Designing a nanobody against an XRE-family regulator from Rhizomicrobium

The starting design was a nanobody that the model could not seat on the target in any definite position. That target was a Rhizomicrobium transcriptional regulator with an XRE-family helix-turn-helix domain, possibly only part of the full protein. All structures and binding effects described here were computed, not measured.

Target sequence: MSPKTANAIDTYVAGRLRSYRRQLGLSQADVAKKIGITFQQIQKYEAGINRVGAGRLFQIASLYAIPVQDFFPNGPVADDAAKRSAQTNEVAAFASSIDGLRLCEAFLGIKEAKQRRVILSLIEEIQQQGQRELVSDTV

Starting nanobody: DVQLVESGGGVVQPGGSLRLSCVASGYTVSRSVSGWYRQAPGKEREKVAHIFPNGWTNYADSAKGRFTISRDESKNTVYLQMNSLRPEDTAAYYCRAFSRQYSRLYWGQGTLVTVSS

Predicted complex (target, then binder):
């Protein structure tokens, strides 16, 4: 992992911290007072001068009612794979079947009927497309 | 869909009180950041109050000591109790929510508050 990639993610997190705080109508002093640090520390986090530790980021994300993952980019394929692996407690229970685990985990994580329907349609479309392109019956 | 429906606005004398209600659907008020904003004619929309999932409330200086934001989980409703109202509180009041589920801001249609004799 190159130093430039690590710095780019730190800069992105800093920008998301500022953006979400502003969207919530909070001053740097408001946040600092609530979490027990100085407003200068918040200012330095948002400017990317000081890295935000994982515990501090969790504290701020919890305050803003925003999932920690929303402070990170939806990055390259490797980042997408890392997001999937973060759901590991259900994965461990299903470790004997990788495909089955992924399917089960996806369904367990989706509580909204609308979101389930969208995901199901996508899965069915990909499955149908794969069958037409590489149909085993007609190869 | 997320929907926010405000009610409780009206005309009131200076020194009076009003209670605004914002009924939410499509998200849970106790798990989202909810708030009240207001816009007077010819002015920018400004924060009045927010309530956070952990119960933290944050008020604009103009509202501190006079206004109280609260919520009722059973009715999925956010309230703004406005006491000691002044003519400068005259504005359209908007309910606002940040939905964690959709990572988006939502606004209601507004309810008008007029403070005059």
């Amino acid at each position: 992992m190159s130093p430039k990639t690590a710095n780019a993610i730190d800069t992105y997190v800093a920008g998301r911290l500022r953006s979400y705080r502003r969207q919530l109508g909070l001053s740097q002093a408001d946040v600092a007072k609530k979490i027990g640090i100085t407003f200068q520390q918040i200012q330095k986090y948002e400017a990317g001068i000081n890295r935000v530790g994982a515990g501090r980021l969790f504290q701020i994300a919890s305050l803003y009612a925003i999932p920690v993952q929303d402070f990170f980019p939806n990055g390259p394929v490797a980042d997408d794979a890392a997001k999937r692996s973060a759901q590991t407690n259900e994965v461990a229970a299903f470790a004997s079947s990788i495909d089955g685990l992924r399917l089960c985990e996806a369904f367990l994580g989706i509580k909204e009927a609308k979101q389930r329907r969208v995901i199901l349609s996508l899965i069915e479309e990909i499955q149908q497309q794969g069958q037409r392109e590489l149909v085993s019956d007609t190869v | 869909d997320v929907q926010l429906v405000e009610s409780g606005g009206g005309v009131v004398q200076p020194g009076g009180s009003l209670r605004l209600s914002c009924v939410a659907s499509g998200y849970t008020v106790s798990r989202s950041v909810s708030g009240w904003y207001r816009q007077a004619p010819g002015k920018e929309r400004e924060k009045v109050a927010h309530i956070f999932p952990n119960g933290w409330t944050n008020y604009a200086d103009s509202a501190k000591g006079r206004f109280t934001i609260s919520r009722d989980e059973s009715k999925n409703t956010v309230y703004l109790q406005m006491n000691s109202l002044r003519p400068e509180d005259t504005a359209a009041y908007y309910c606002r929510a940040f939905s964690r589920q959709y990572s988006r801001l939502y606004w209601g249609q507004g309810t008008l508050v007029t403070v005059s004799s």

Numbering runs sequentially along each chain, not by an antibody scheme. Every replacement was made in the binder, and each design was built from and compared with the incumbent, the best design up to that point.

1. F52->Y, in CDR2, was predicted to impair binding. It added a hydroxyl to an aromatic ring, but neither version had a reliable placement, so no contact could explain the loss. The starting design remained the incumbent.

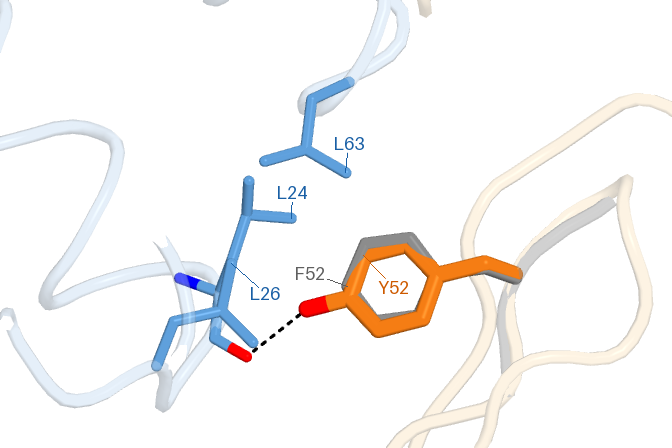
F52->Y near target L24, L26 and L63, with the old side chain gray, the new one orange and target residues blue. These views use one predicted model apiece and draw its polar contacts as dashes; the description keeps to bonds found in a majority of the models.

2. Q101->Y, in CDR3, made no appreciable difference to the ranking. Trading an amide for an aromatic ring left the binder's position unresolved, and the replacement was not kept.

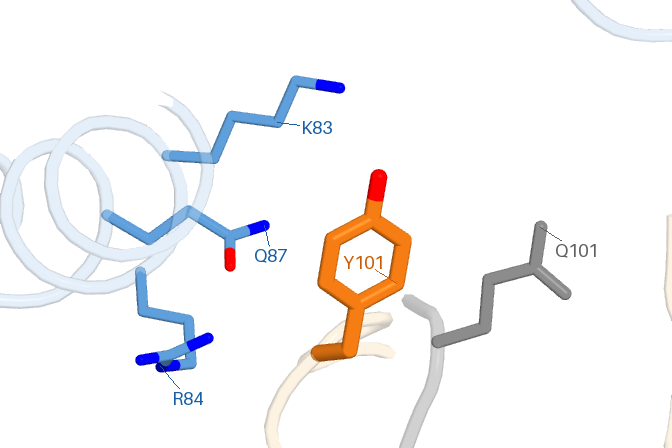
Q101->Y with target K83, R84 and Q87.

3. S103->R, also in CDR3, left predicted binding about the same. The long, positive side chain brought no settled binding mode, and serine stayed.

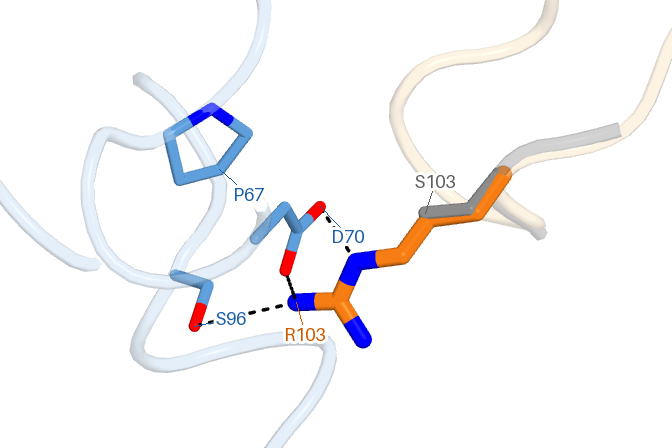
S103->R with target P67, D70 and S96.

4. With V33->A in CDR1, the design ranked about level with the incumbent. Removing two methyl groups did not resolve where the binder sat, and the replacement was set aside.

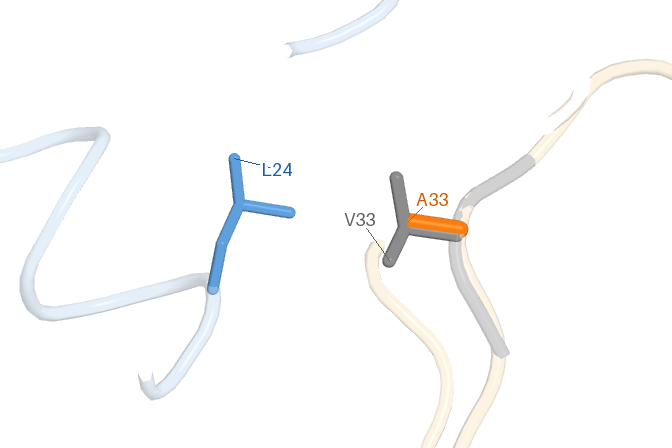
V33->A beside target L24.

5. P53->R in CDR2, with F98->N and L105->S in CDR3, gave a predicted loss and was discarded. Three nonpolar side chains became polar or charged at once. Without a dependable structure on either side, the cost could not be traced to any one of them.

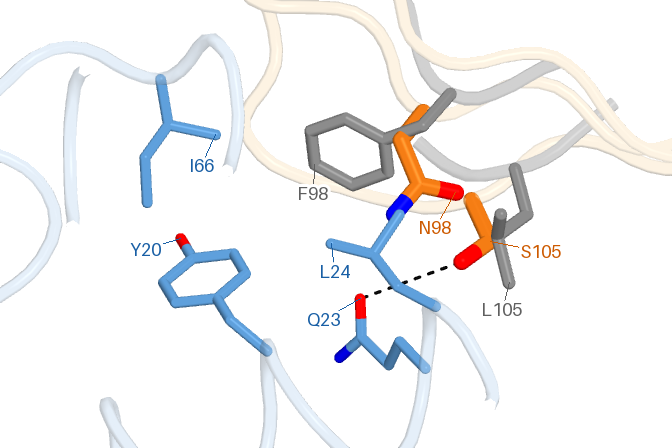
F98->N and L105->S with target Y20, Q23, L24 and I66.

6. W56->Q, in CDR2, had essentially no effect on predicted binding and was not retained. The glutamine made no consistent contact with the target. Since the incumbent had no defined interface, this said little about what tryptophan might offer within one.

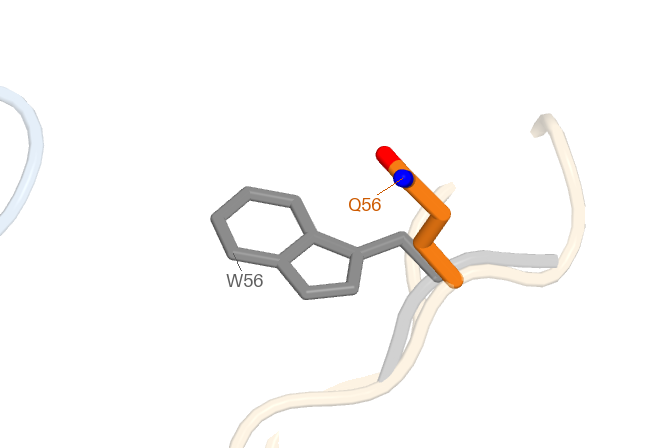
W56->Q, with no target residue near enough to draw.

7. P53->K, in CDR2, made the nanobody less likely to bind, by the model, and proline stayed. Placement was uncertain before and after. Both designs that put a long, positive side chain here ranked lower, suggesting that proline's compact ring or backbone constraint suited the loop, though only this one isolated the position.

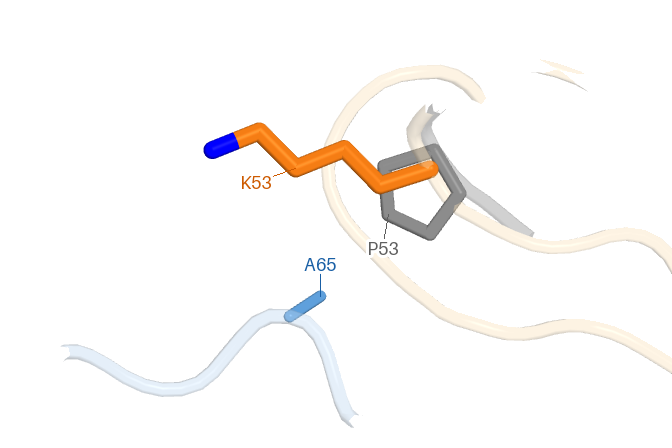
P53->K beside target A65.

8. N54->A and N58->H in CDR2, with R96->S in CDR3, left the ranking roughly unchanged and were dropped. The binder still lacked a clear position, so there were no contacts to interpret, and opposing effects could have cancelled.

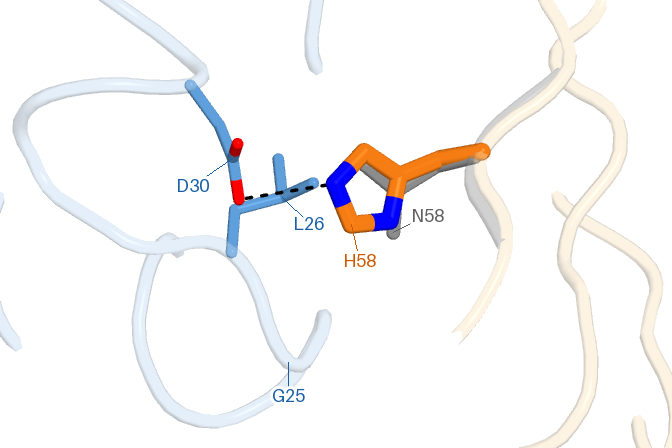
N58->H with target G25, L26 and D30.

9. For R100->N, in CDR3, predicted binding held about steady. Removing this positive charge did not settle the binder onto the target, and the starting design remained the incumbent.

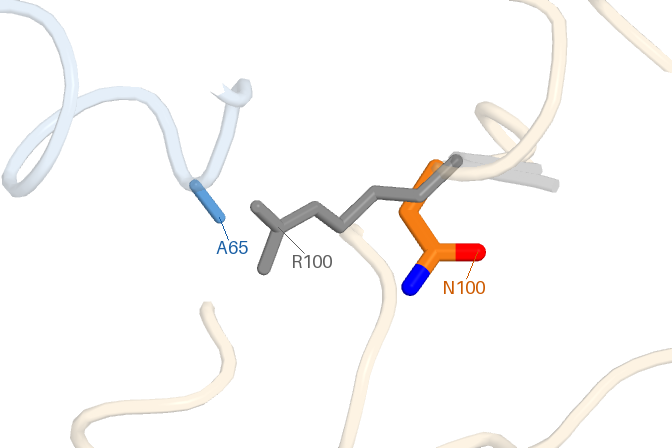
R100->N with target A65.

10. S99->G, in CDR3, was predicted to improve binding and became the incumbent. The glycine had no persistent contact with the target, yet the binder now took a defined position, with CDR2 against target L24 and L26. Glycine allows backbone angles that other residues disfavor, so it may have let CDR3 adopt a more suitable shape.

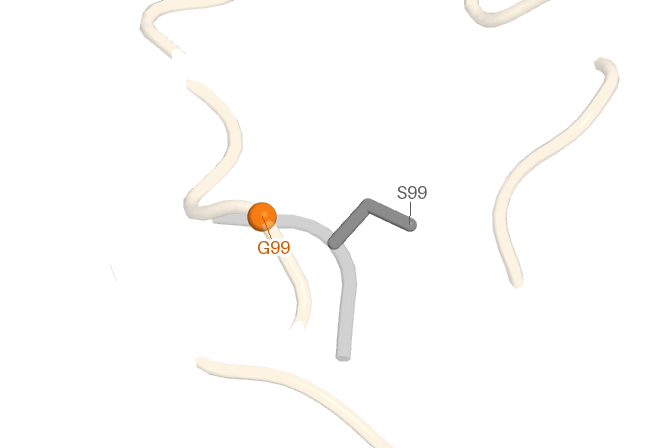
S99->G, with no target residue within drawing range.

11. H50->I, N54->W and W56->Q, all in CDR2, produced a large predicted loss and were discarded. In the incumbent, H50 lay against target L24 and hydrogen-bonded to its backbone, N54 grazed target K34, and W56 covered target L26, D30, K34 and L63. Afterwards the binder had no reliable placement. Isoleucine's side chain cannot make that hydrogen bond, and glutamine lacks tryptophan's broad face. Either change could have mattered, as could the added bulk at 54.

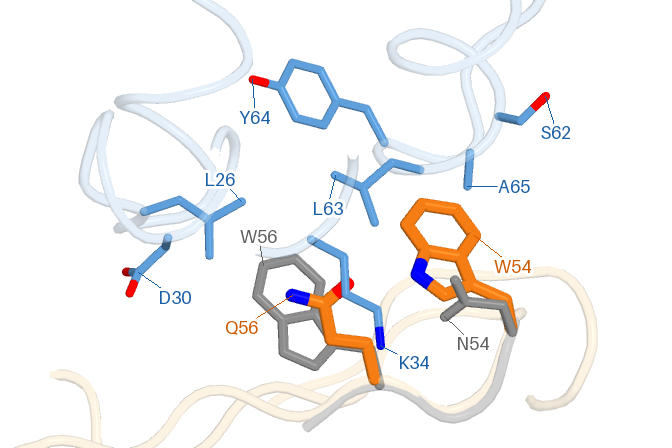
W56->Q and N54->W with target residues including L26, D30, K34 and L63.

12. F52->T in CDR2, with R100->K and L105->I in CDR3, ranked far lower and was not kept. F52 had rested on target L24 and L26, R100 had only brushed target P67 and D70, and L105 had made no regular contact. The variant lost its defined position. Taking an aromatic ring off two leucines was the likeliest cause, since the other replacements were conservative, but it was not tested alone.

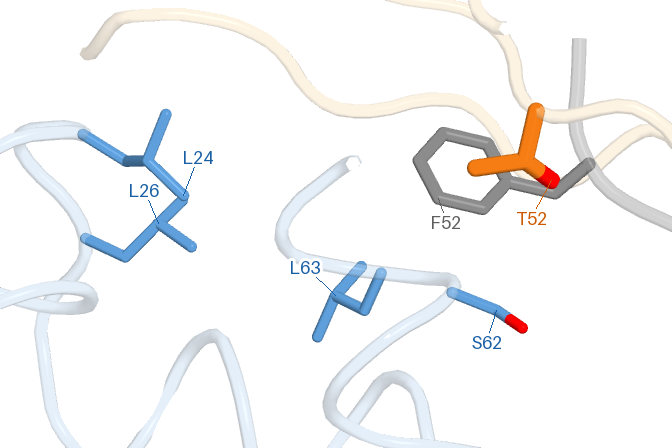
F52->T with target L24, L26, S62 and L63.

13. N54->D in CDR2, with F98->Y and L105->F in CDR3, was predicted to boost binding, and all three were carried forward. F98 had lain against target Q23 and L24. Y98 instead met target Y20 and I66 and hydrogen-bonded to target Y20 and D70, while F105 took over target Q23 and L24, which leucine had not steadily reached. D54, like the asparagine, only skimmed target K34, though its charge was complementary. As the binder shifted, framework Y37 gained a hydrogen bond to the target's Q23 backbone, F52 reached target Y64, R100 settled on target P67, and Y102 left target Y20. The two new aromatics plausibly worked together, but individual credit could not be assigned.

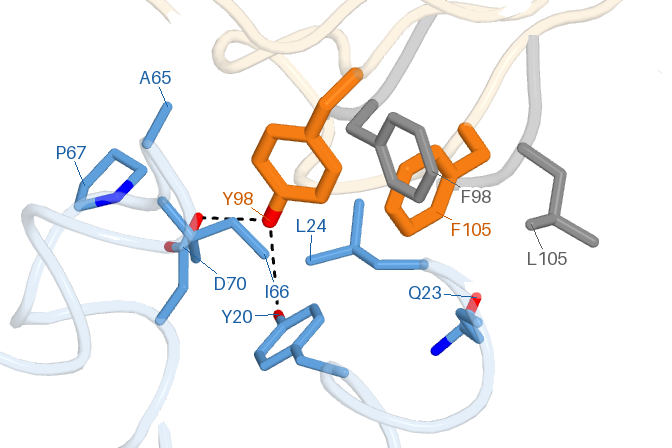
F98->Y and L105->F with target residues including Y20, Q23, L24, I66 and D70.

14. R31->G, in CDR1, brought neither a predicted gain nor a loss and was not adopted. The binder moved, but neither residue had a lasting contact with the target, consistent with a position outside the interface.

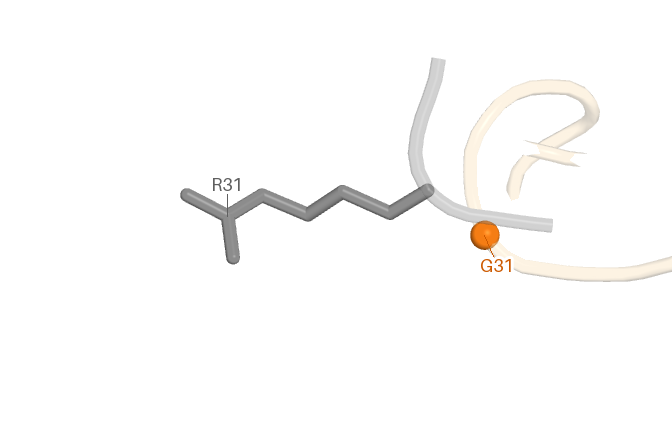
R31->G, with no target residue close enough to show.

15. V33->A and S34->T in CDR1, with Q101->Y in CDR3, ranked higher and gave a new incumbent. V33 had pressed on target L24, whereas A33 lightly touched target L24, Y64 and A65. Binder position 34 made no consistent contact in either form. Y101 brushed target K83, as the glutamine had, and also target Q87, while F52 lost its contact with target Y64. These contacts did not explain the gain. V33->A and Q101->Y had each been neutral in the starting design, so the benefit may have come from S34->T, the combination, or the now established interface.

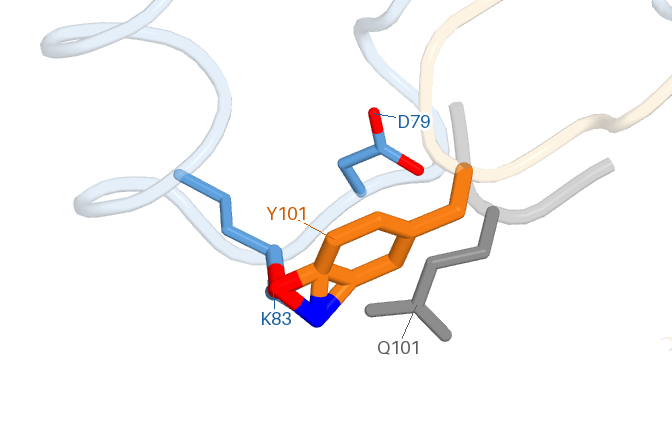
Q101->Y with target D79 and K83.

16. Y98->N, in CDR3, was predicted to diminish binding, and tyrosine stayed. Y98 had lain on target I66 and hydrogen-bonded to target D70, while the shorter asparagine only grazed target L24 and Y64. The binder shifted, losing hydrogen bonds from R96 to target Q23 and from S103 to target D70, along with F105's contact with target Y20. Polarity alone apparently was not enough, and the ring's size and reach seemed to support neighboring contacts too.

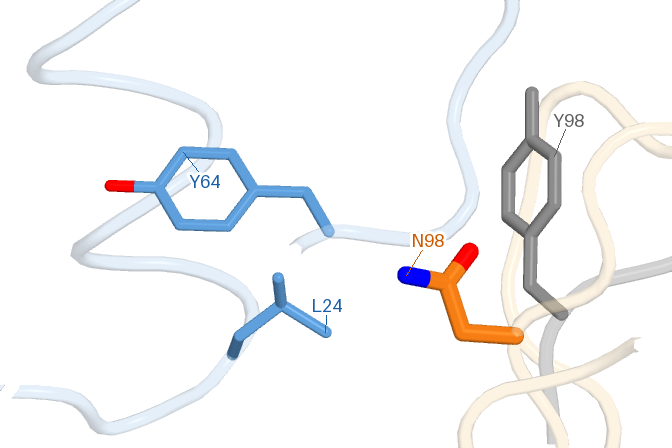
Y98->N with target L24 and Y64.

17. R96->Q, in CDR3, made the nanobody more likely to bind, by the model, and was kept. Arginine had hydrogen-bonded to both the backbone and side chain of target Q23, and glutamine retained only the backbone bond. The binder shifted, however, and framework Y37 gained a hydrogen bond to the backbone of target G25. The shorter, neutral side chain may have allowed a better fit against this helix end and the loop after it.

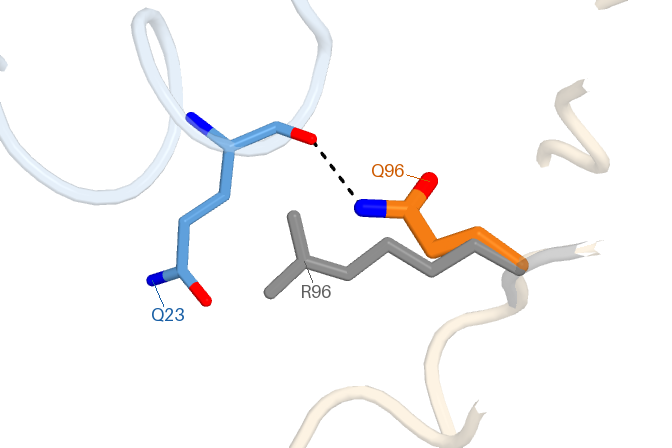
R96->Q beside target Q23.

Design 17 was the best overall. It ranked far above the start and had a confidently predicted interface, carrying V33->A, S34->T, N54->D, R96->Q, F98->Y, S99->G, Q101->Y and L105->F.

Final nanobody: DVQLVESGGGVVQPGGSLRLSCVASGYTVSRSATGWYRQAPGKEREKVAHIFPDGWTNYADSAKGRFTISRDESKNTVYLQMNSLRPEDTAAYYCQAYGRYYSRFYWGQGTLVTVSS

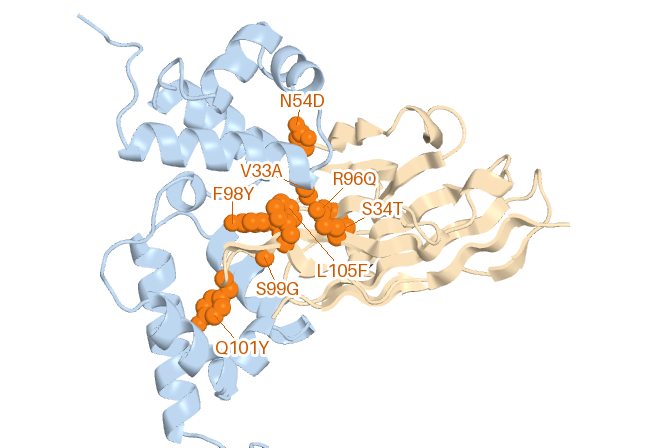
The final complex, with the target pale blue, the binder pale orange and side chains that differ from the start as orange spheres.

The predictions favored a binder that combined aromatic cover of the target's nonpolar side chains with hydrogen bonds to its exposed backbone. Binder F52 lay on target L24 and L26, W56 on target L26, K34 and L63, and F105 on target Y20, Q23 and L24. Binder Y37, K47, H50 and Q96 bonded to the target backbone from Q23 to G25, where a helix gave way to a loop. At binder position 96, neutral glutamine was preferred to arginine.

Binder position 98 was best served by tyrosine, whose ring met target Y20 and I66 while it hydrogen-bonded to target Y20 and D70. Glycine was favored beside it at 99, probably for loop shape. Around this core, binder P53 and R100 rested on target A65 and P67, acidic D54 formed a salt bridge with target K34, and the small polar N58 and S103 bonded to target D30 and D70, respectively.

The predictions argued against asparagine at binder position 98 and, in the starting design, against tyrosine at 52 or lysine at 53. They also cautioned against giving up F52, H50 or W56 once an interface had formed, although that evidence came from combined replacements.